The binder covers a patch of a polymerase nucleotidyl transferase domain-containing protein from unclassified Betaproteobacteria. At the center of the patch is a helix carrying both charged and hydrophobic side chains, with a strand and several loops beside it. All structures and outcomes here are computed predictions, and none comes from a binding experiment.

Target sequence: MATDIVPIIAKMVRRIVRSCSPEKVILFGSHATGRADSDSDVDLLVVMKAVKSKARQEVALRMALRDFAIPKDIVVTTAEEFEWRKNVAGTIERPADRYGQVLYEKG

The starting design is a 75-residue minibinder: SGLFSPEEEERIINYILDNADNFSGKQLAISIAILKTFDPKNPEAKELIRVLKRKLRRAIKQDPGLRYLEKYLKQ

Modelled complex:
Amino acid sequence: MATDIVPIIAKMVRRIVRSCSPEKVILFGSHATGRADSDSDVDLLVVMKAVKSKARQEVALRMALRDFAIPKDIVVTTAEEFEWRKNVAGTIERPADRYGQVLYEKG
Amino acid sequence: SGLFSPEEEERIINYILDNADNFSGKQLAISIAILKTFDPKNPEAKELIRVLKRKLRRAIKQDPGLRYLEKYLKQ
Repeated sequence: MATDIVPIIAKMVRRIVRSCSPEKVILFGSHATGRADSDSDVDLLVVMKAVKSKARQEVALRMALRDFAIPKDIVVTTAEEFEWRKNVAGTIERPADRYGQVLYEKG
Repeated sequence: SGLFSPEEEERIINYILDNADNFSGKQLAISIAILKTFDPKNPEAKELIRVLKRKLRRAIKQDPGLRYLEKYLKQ
């Protein structure tokens, strides 16, 4: 019996929103394109208005989500960086913008 | 395993967290190696290793001269 990932992702997004009040949370990678298998990471791009350290914010979110027993990759960007990087080849933001699924957007 | 006290582990983690956005590929690899010596039940070290491995993978993708660091992406 396959585990339904959708409710798990929804719970993860709610916790992210409560933890850091992001501008947007985008599902990208194989789960967004329909190519995921049971071992695929849930890839989430967390777009924040501002952040002092992306690494610190990423670790804080991973710590907050560690009770979810699924592989996950949490990437933090800023709204300013997202707007220009989504137009640059080789960034995470470009495929997230083009092929991602927005799961949360503030206001 | 037990090379550092919990207090020393926390100081090292905080240094890495404060500086990792600007680390070179070599600095990322060194940081990963150090963190792997930490108490295996230190959850913050485990999560930091995962973040650093993603950054290292991206650095190697952008500069093939860093491919010799790929061994630090392994378990």

Binder helix 1 and the loop after it meet the target around S53 to V59. Binder helix 3 runs along the target helix from A55 to M63 and reaches the strand at D73 and V75. Each variant is made from the running best, which at first is the starting design, and every replacement is in the binder.

## Variant 1: R54P

The computed verdict on R54P is that it is detrimental. Binder R54, in helix 3, forms salt bridges with target E58 and D73 and packs against target V75. Proline only grazes D73, and binder K55 also loses its packing on target A55. The likely cost is the loss of a long cation between acidic side chains, perhaps compounded by proline's tendency to distort a helix. The starting design stays.

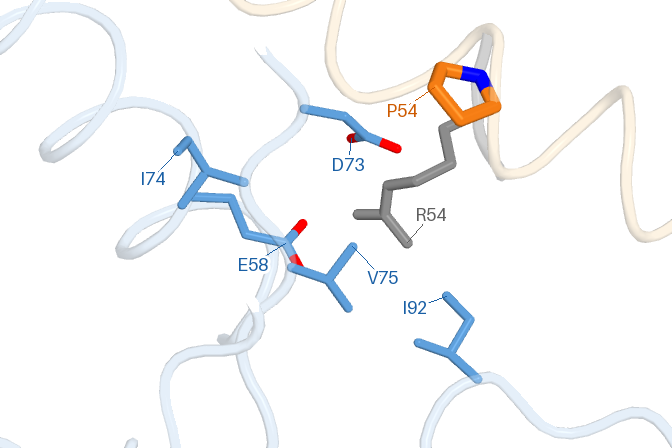
R54P near target E58, D73 and V75, with the old side chain in gray, the new one in orange and target residues in blue. Dashes in these pictures mark polar contacts in a single prediction; a bond that most other predictions lack is treated as absent in the text.

## Variant 2: L17K, P43R, E47D

In the modelled complex, the variant with L17K, P43R and E47D binds far less favorably than the running best. Beforehand, binder L17 in helix 1 lies against target R56 and V59. In helix 3, P43 touches target M63 and R66, and E47 forms a salt bridge with target R62.

The variant has no reliable predicted placement, so its contacts cannot be read. Adding positive charges near target arginines while shortening an acid is plausibly a poor match, but the three replacements cannot be separated. None is kept.

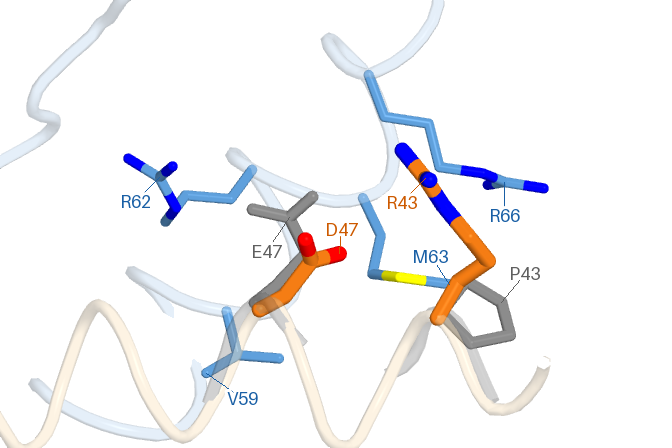
E47D and P43R near target R62, M63 and R66, with the variant laid onto the earlier design's pose.

## Variant 3: D18Y

D18Y sends predicted binding sharply downward. Binder D18, in helix 1, forms a salt bridge with target R56, and with tyrosine there the binder no longer settles into a trustworthy pose. Since this is a single replacement, position 18 evidently matters. The probable reason is that R56 loses its charge partner, although the bulk of the ring could contribute too. D18 stays.

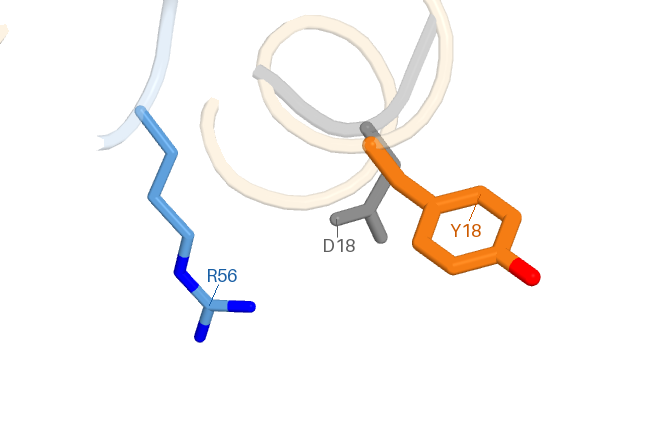
D18Y beside target R56.

## Variant 4: R50F

Following R50F, predicted affinity for the target increases greatly. Binder R50, in helix 3, lies against target R62, placing two positive charges close together. Phenylalanine keeps that packing without the charge and also touches target D73. Binder R54, one helical turn along, gains a hydrogen bond to the backbone of target I74.

Relief of repulsion is a likely explanation, and an aromatic face is generally a comfortable neighbor for arginine. This variant becomes the running best.

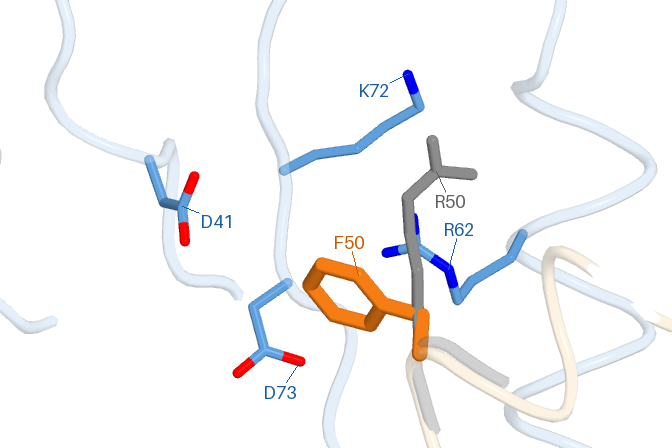
R50F among target D41, R62, K72 and D73.

## Variant 5: P43A, F50R, R58H

Once P43A, F50R and R58H are made, the modelled interaction is undermined. All three are in helix 3. Alanine at 43 keeps target M63 but loses R66. Histidine at 58 only brushes target G90 and I92, where arginine had a hydrogen bond to the G90 backbone and packed on I92.

Arginine at 50 brings back the like-charge pairing with target R62, and binder R54 loses its bond to target I74. Because this reverses the previous gain, F50R is the leading suspect, though the other two may play a part. The running best is unchanged.

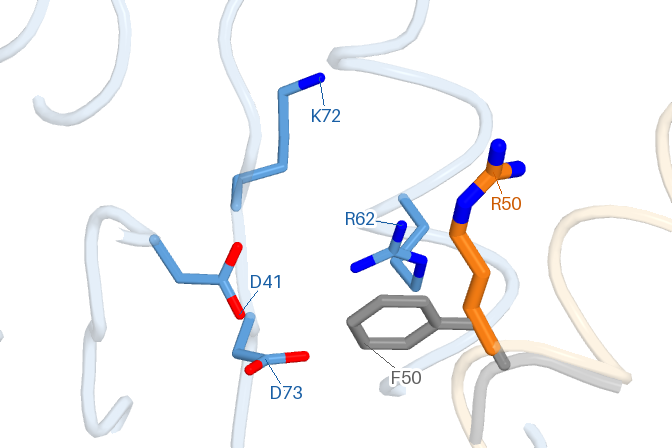
F50R near target R62 and D73.

## Variant 6: D21E

With D21E built in, the target is expected to find the binder a looser partner. Binder D21, in the loop after helix 1, hydrogen bonds to the backbone of target K54 and A55 and packs on S53 and K54. Glutamate retains only the packing on K54. Farther away, binder K55 loses its salt bridge with target E58, and binder E44 leaves target M63.

The charge is the same, so length is the likely issue. Aspartate seems to hold its carboxylate just where the backbone at the start of the target helix can bond to it, and an extra methylene spoils the fit. D21 stays.

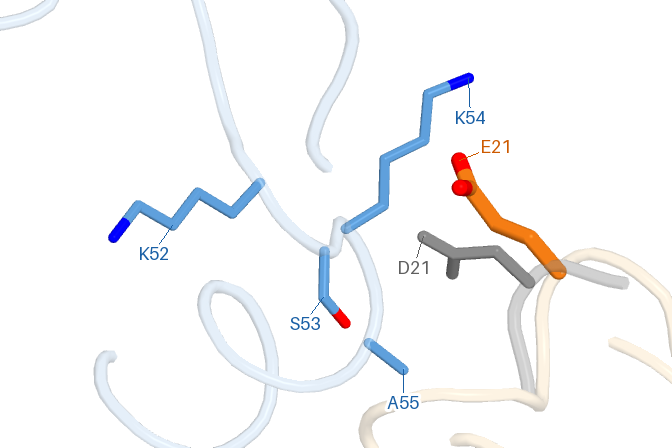
D21E beside target S53, K54 and A55.

## Variant 7: L17F, F50Y

Taken together, L17F and F50Y are predicted to be detrimental. Phenylalanine at 17 keeps leucine's backbone hydrogen bond to target S53 and its packing on R56 and V59, and adds A55. Tyrosine at 50 still packs on target R62 and D73, and adds hydrogen bonds to D41 and the backbone of K72. Binder P43 loses target R66.

The contacts look richer and do not explain the decline. New hydrogen bonds need not repay the cost of taking polar groups out of water, but neither replacement can be blamed individually. Both are dropped.

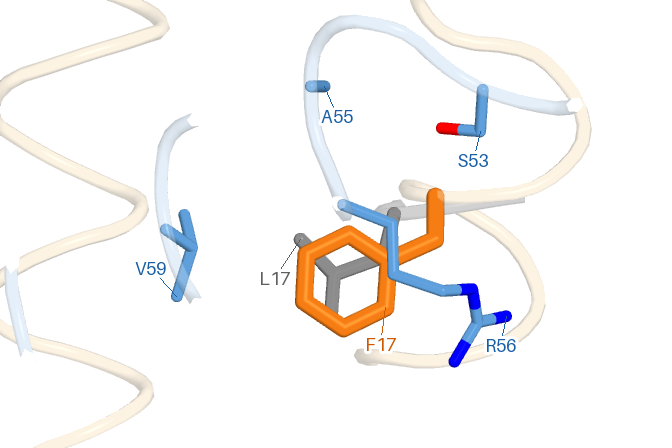
L17F near target S53, A55, R56 and V59.

## Variant 8: E8Q

Modelled with the target, the E8Q variant binds about as favorably as the running best. Position 8 is in binder helix 1, and neither glutamate nor glutamine makes a lasting contact with the target. Removing a charge this far from the interface appears to matter little, and E8 is retained.

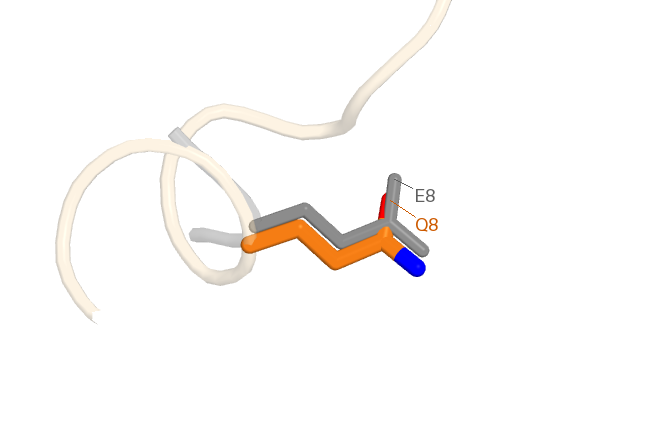
E8Q, with no target residue close enough to be drawn.

## Variant 9: K55R

For K55R, the direction of predicted binding is upward. In binder helix 3, lysine and arginine at 55 both pack on target A55 and form a salt bridge with target E58, so the contacts alone do not account for the gain. Arginine's broad guanidinium group may pair with the carboxylate in a better geometry. K55R joins R50F in the running best.

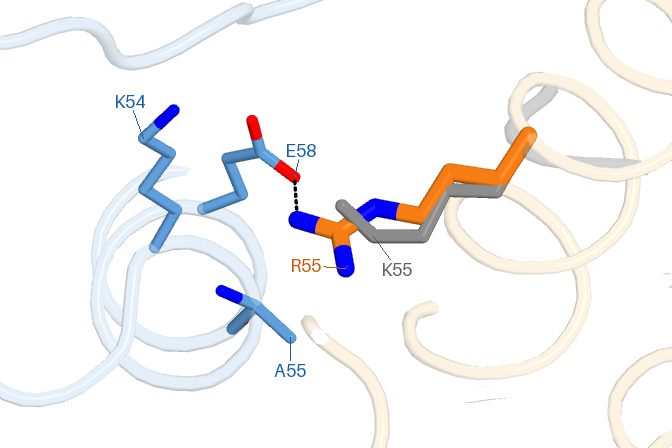
K55R beside target K54, A55 and E58.

## Variant 10: E47D, R55Q

After E47D and R55Q, computed affinity decreases steeply relative to the running best. Binder E47 at this stage forms salt bridges with both R62 and R66 of the target. The shorter aspartate keeps R62 and the packing on M63 but no longer reaches R66. Glutamine at 55 gives up the salt bridge with target E58 and hardly meets A55.

Each replacement removes a charge pairing, so either or both could be responsible. Neither is carried forward.

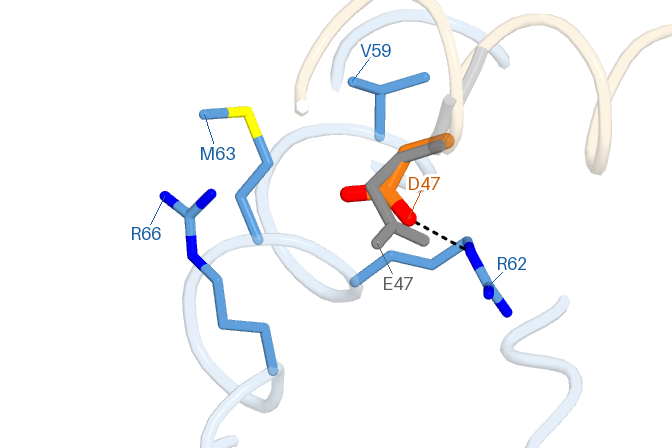
E47D near target R62, M63 and R66.

## Variant 11: P43A

With P43A alone, the predicted interaction is preserved at about the level of the running best. Alanine, near the start of binder helix 3, packs on target M63 and R66 just as proline does. A small nonpolar side chain seems sufficient here, with no special need for the ring. The running best keeps P43.

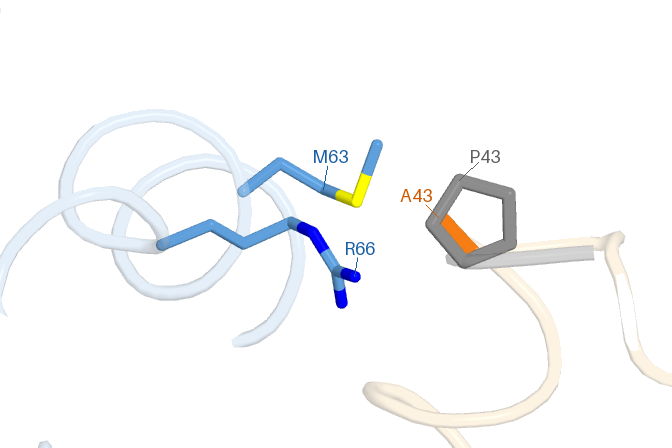
P43A beside target M63 and R66.

## Variant 12: G25A, E44L, R58H

Given G25A, E44L and R58H, the binder is predicted to be a tighter partner for the target. Binder E44 only skims target V59 and M63, whereas leucine packs on M63, a sensible match of hydrophobic side chains. Histidine at 58 keeps the hydrogen bond to the backbone of target G90 but loses I92. Binder R54 gains packing on target D73.

Position 25, in helix 2, has no stable target contact either way, though alanine generally favors a helix more than glycine does. E44L offers the most visible explanation, but the credit belongs to the group, and all three enter the running best.

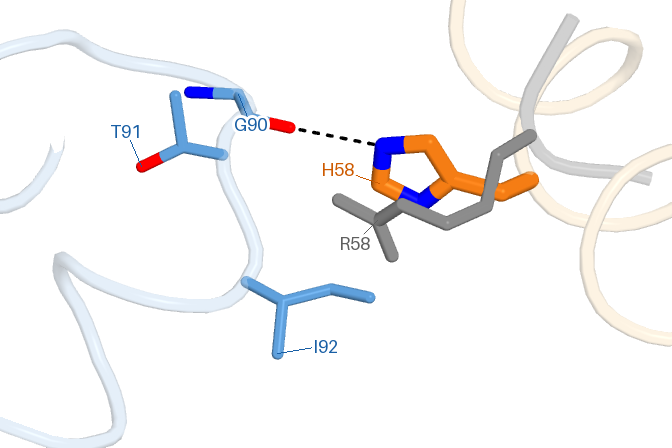
R58H near target G90, T91 and I92.

## Variant 13: K46N

K46N is computed to be essentially inconsequential. Although position 46 is in binder helix 3, next to E47, neither lysine nor asparagine engages the target consistently. Belonging to the binding helix does not by itself make a residue important. K46 stays.

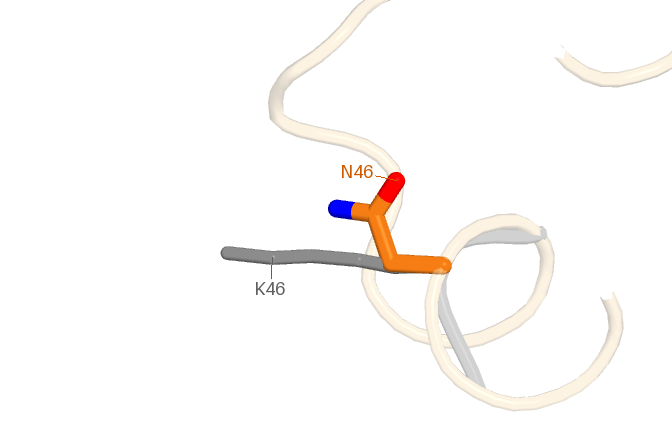
K46N, with no target residue near enough to appear.

## Variant 14: I30A, P43A

In the predicted complex, the variant with I30A and P43A binds more favorably than the running best. Position 30, in binder helix 2, makes no persistent target contact before or after, and position 43 packs on target M63 as either proline or alanine.

The contacts leave this gain unexplained. P43A was neutral by itself, which hints at an indirect effect of I30A on how the helices sit, but that test came before binder position 44 became leucine. Both replacements are carried forward.

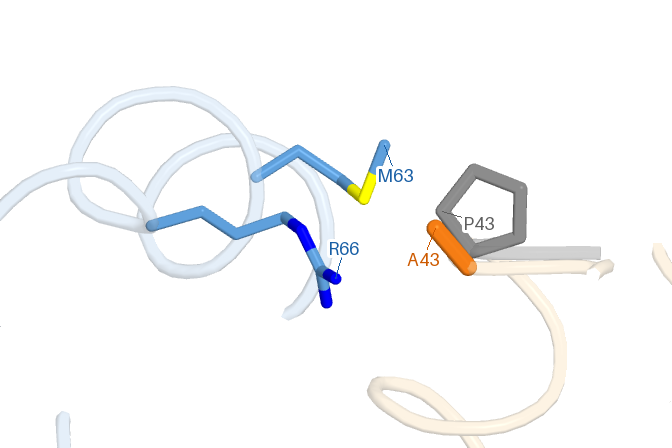
P43A next to target M63 and R66.

## Variant 15: L17T

L17T moves predicted binding downward. Threonine keeps the backbone hydrogen bond to target S53 and the contact with R56, but loses leucine's packing on V59. Binder R54 also loses its hydrogen bond to target I74. A shorter, more polar side chain probably leaves the hydrophobic surface at V59 less well covered. L17 stays.

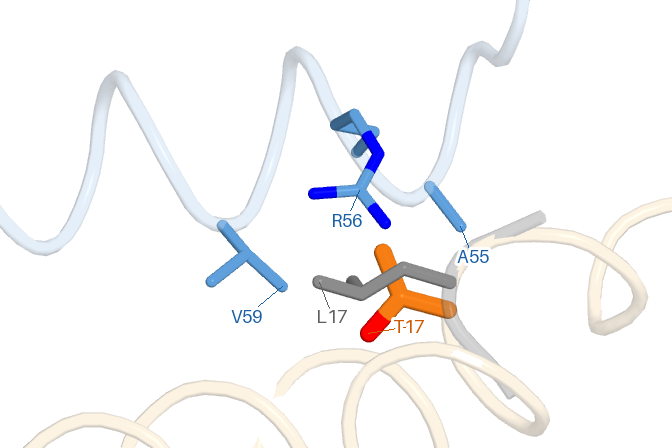
L17T near target A55, R56 and V59.

## Variant 16: A20P, E47L, R54M

Following A20P, E47L and R54M, expected affinity falls a long way, and no dependable pose emerges. In the running best, binder loop residue A20 only grazes target A55, while E47 pairs with target R62 and R66, and R54 with target E58 and D73.

Leucine and methionine cannot form those salt bridges, and proline could reshape the loop leading to binder D21. Any of these might contribute, and all three are discarded.

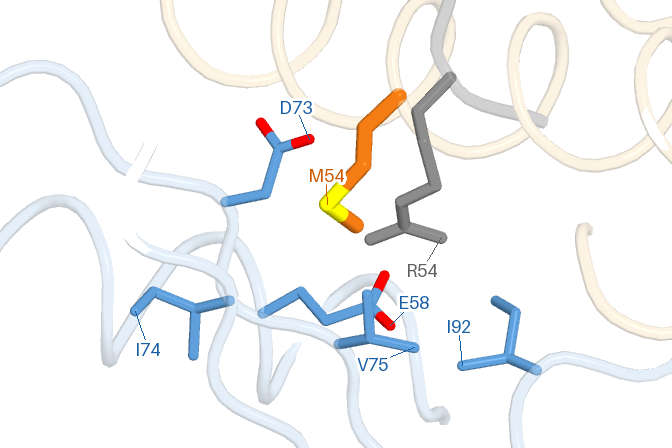
R54M among target E58, D73, I74 and V75.

## Variant 17: L17Q, L44W, V51F

Once L17Q, L44W and V51F are in place, the computed interaction is severely weakened. Glutamine at 17 loses target V59, as threonine did. Tryptophan at 44 keeps target V59 and M63 and adds A60. Phenylalanine at 51, in helix 3, keeps target E58 but trades V59 for A55. Binder E47 also loses its salt bridge with target R66.

One reading is that the large rings disturb a close fit while V59 loses much of its cover, though the individual effects are unknown. The running best stands.

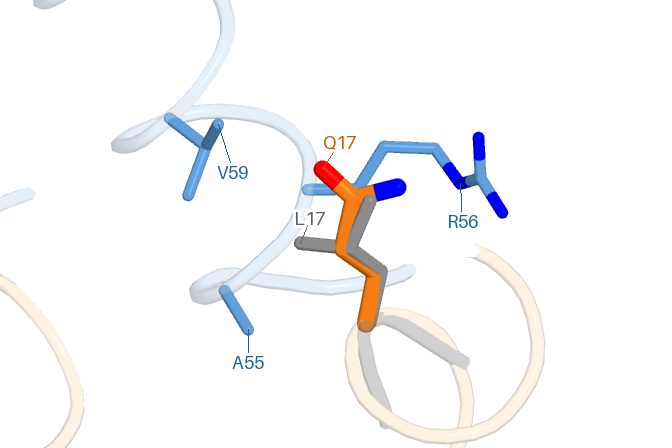
L17Q near target A55, R56 and V59.

## Variant 18: F50I

With F50I, the target is predicted to find the binder a largely unchanged partner. Isoleucine still packs on target R62 but loses D73, and binder R54 loses its hydrogen bond to the backbone of target I74.

This sharpens the lesson of R50F. The ring and its extra contacts seem dispensable, so that gain more likely comes from placing an uncharged, hydrophobic side chain where a cation had faced R62. F50 is retained.

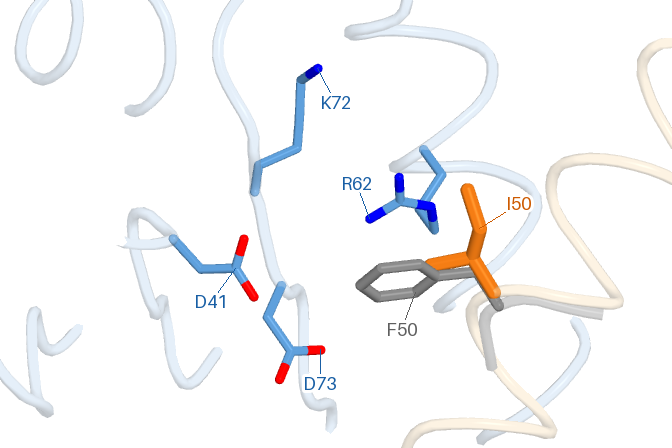
F50I among target D41, R62, K72 and D73.

## What the target wants from a binder

The overall best is variant 14, which carries G25A, I30A, P43A, E44L, R50F, K55R and R58H. It has a confidently modelled interface and is predicted to bind far better than the starting design.

Final sequence: SGLFSPEEEERIINYILDNADNFSAKQLAASIAILKTFDPKNALAKELIFVLKRRLRHAIKQDPGLRYLEKYLKQ

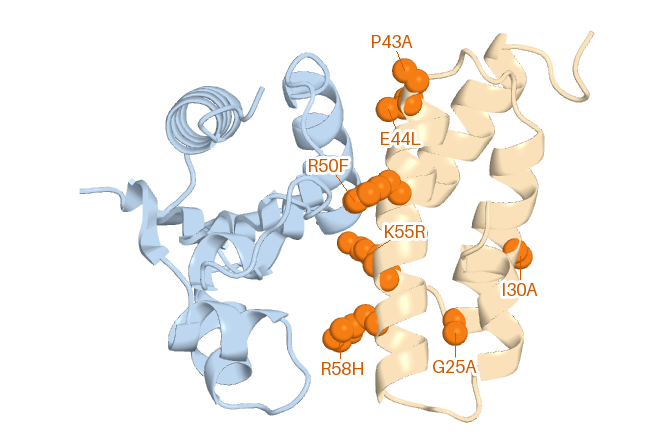
The whole final complex, with the target in pale blue, the binder in pale orange and the side chains that differ from the start as orange spheres.

The predictions favor charges matched to each part of the site. The binder does best with aspartate at 18 facing target R56 and arginines at 54 and 55 facing the acidic area of target E58 and D73. Glutamate at 47 spans target R62 and R66, although it is only ever replaced alongside other residues. At binder position 21, the short aspartate suits the backbone of target K54 and A55.

Between these polar anchors, the models favor moderately sized hydrophobic side chains over target V59 and M63, supplied by binder L17, L44, L48 and V51. Position 50 is best uncharged and hydrophobic against target R62, with phenylalanine and isoleucine about equal. Position 43 accepts proline or alanine, and positions 8 and 46 tolerate the polar replacements tried.

The predictions argue against a positive charge at binder position 50, proline at 54, tyrosine at 18, a longer acid at 21 and a small polar residue at 17. Large rings at 17, 44 and 51 appear only in losing combinations, so they call for caution even where they add contacts.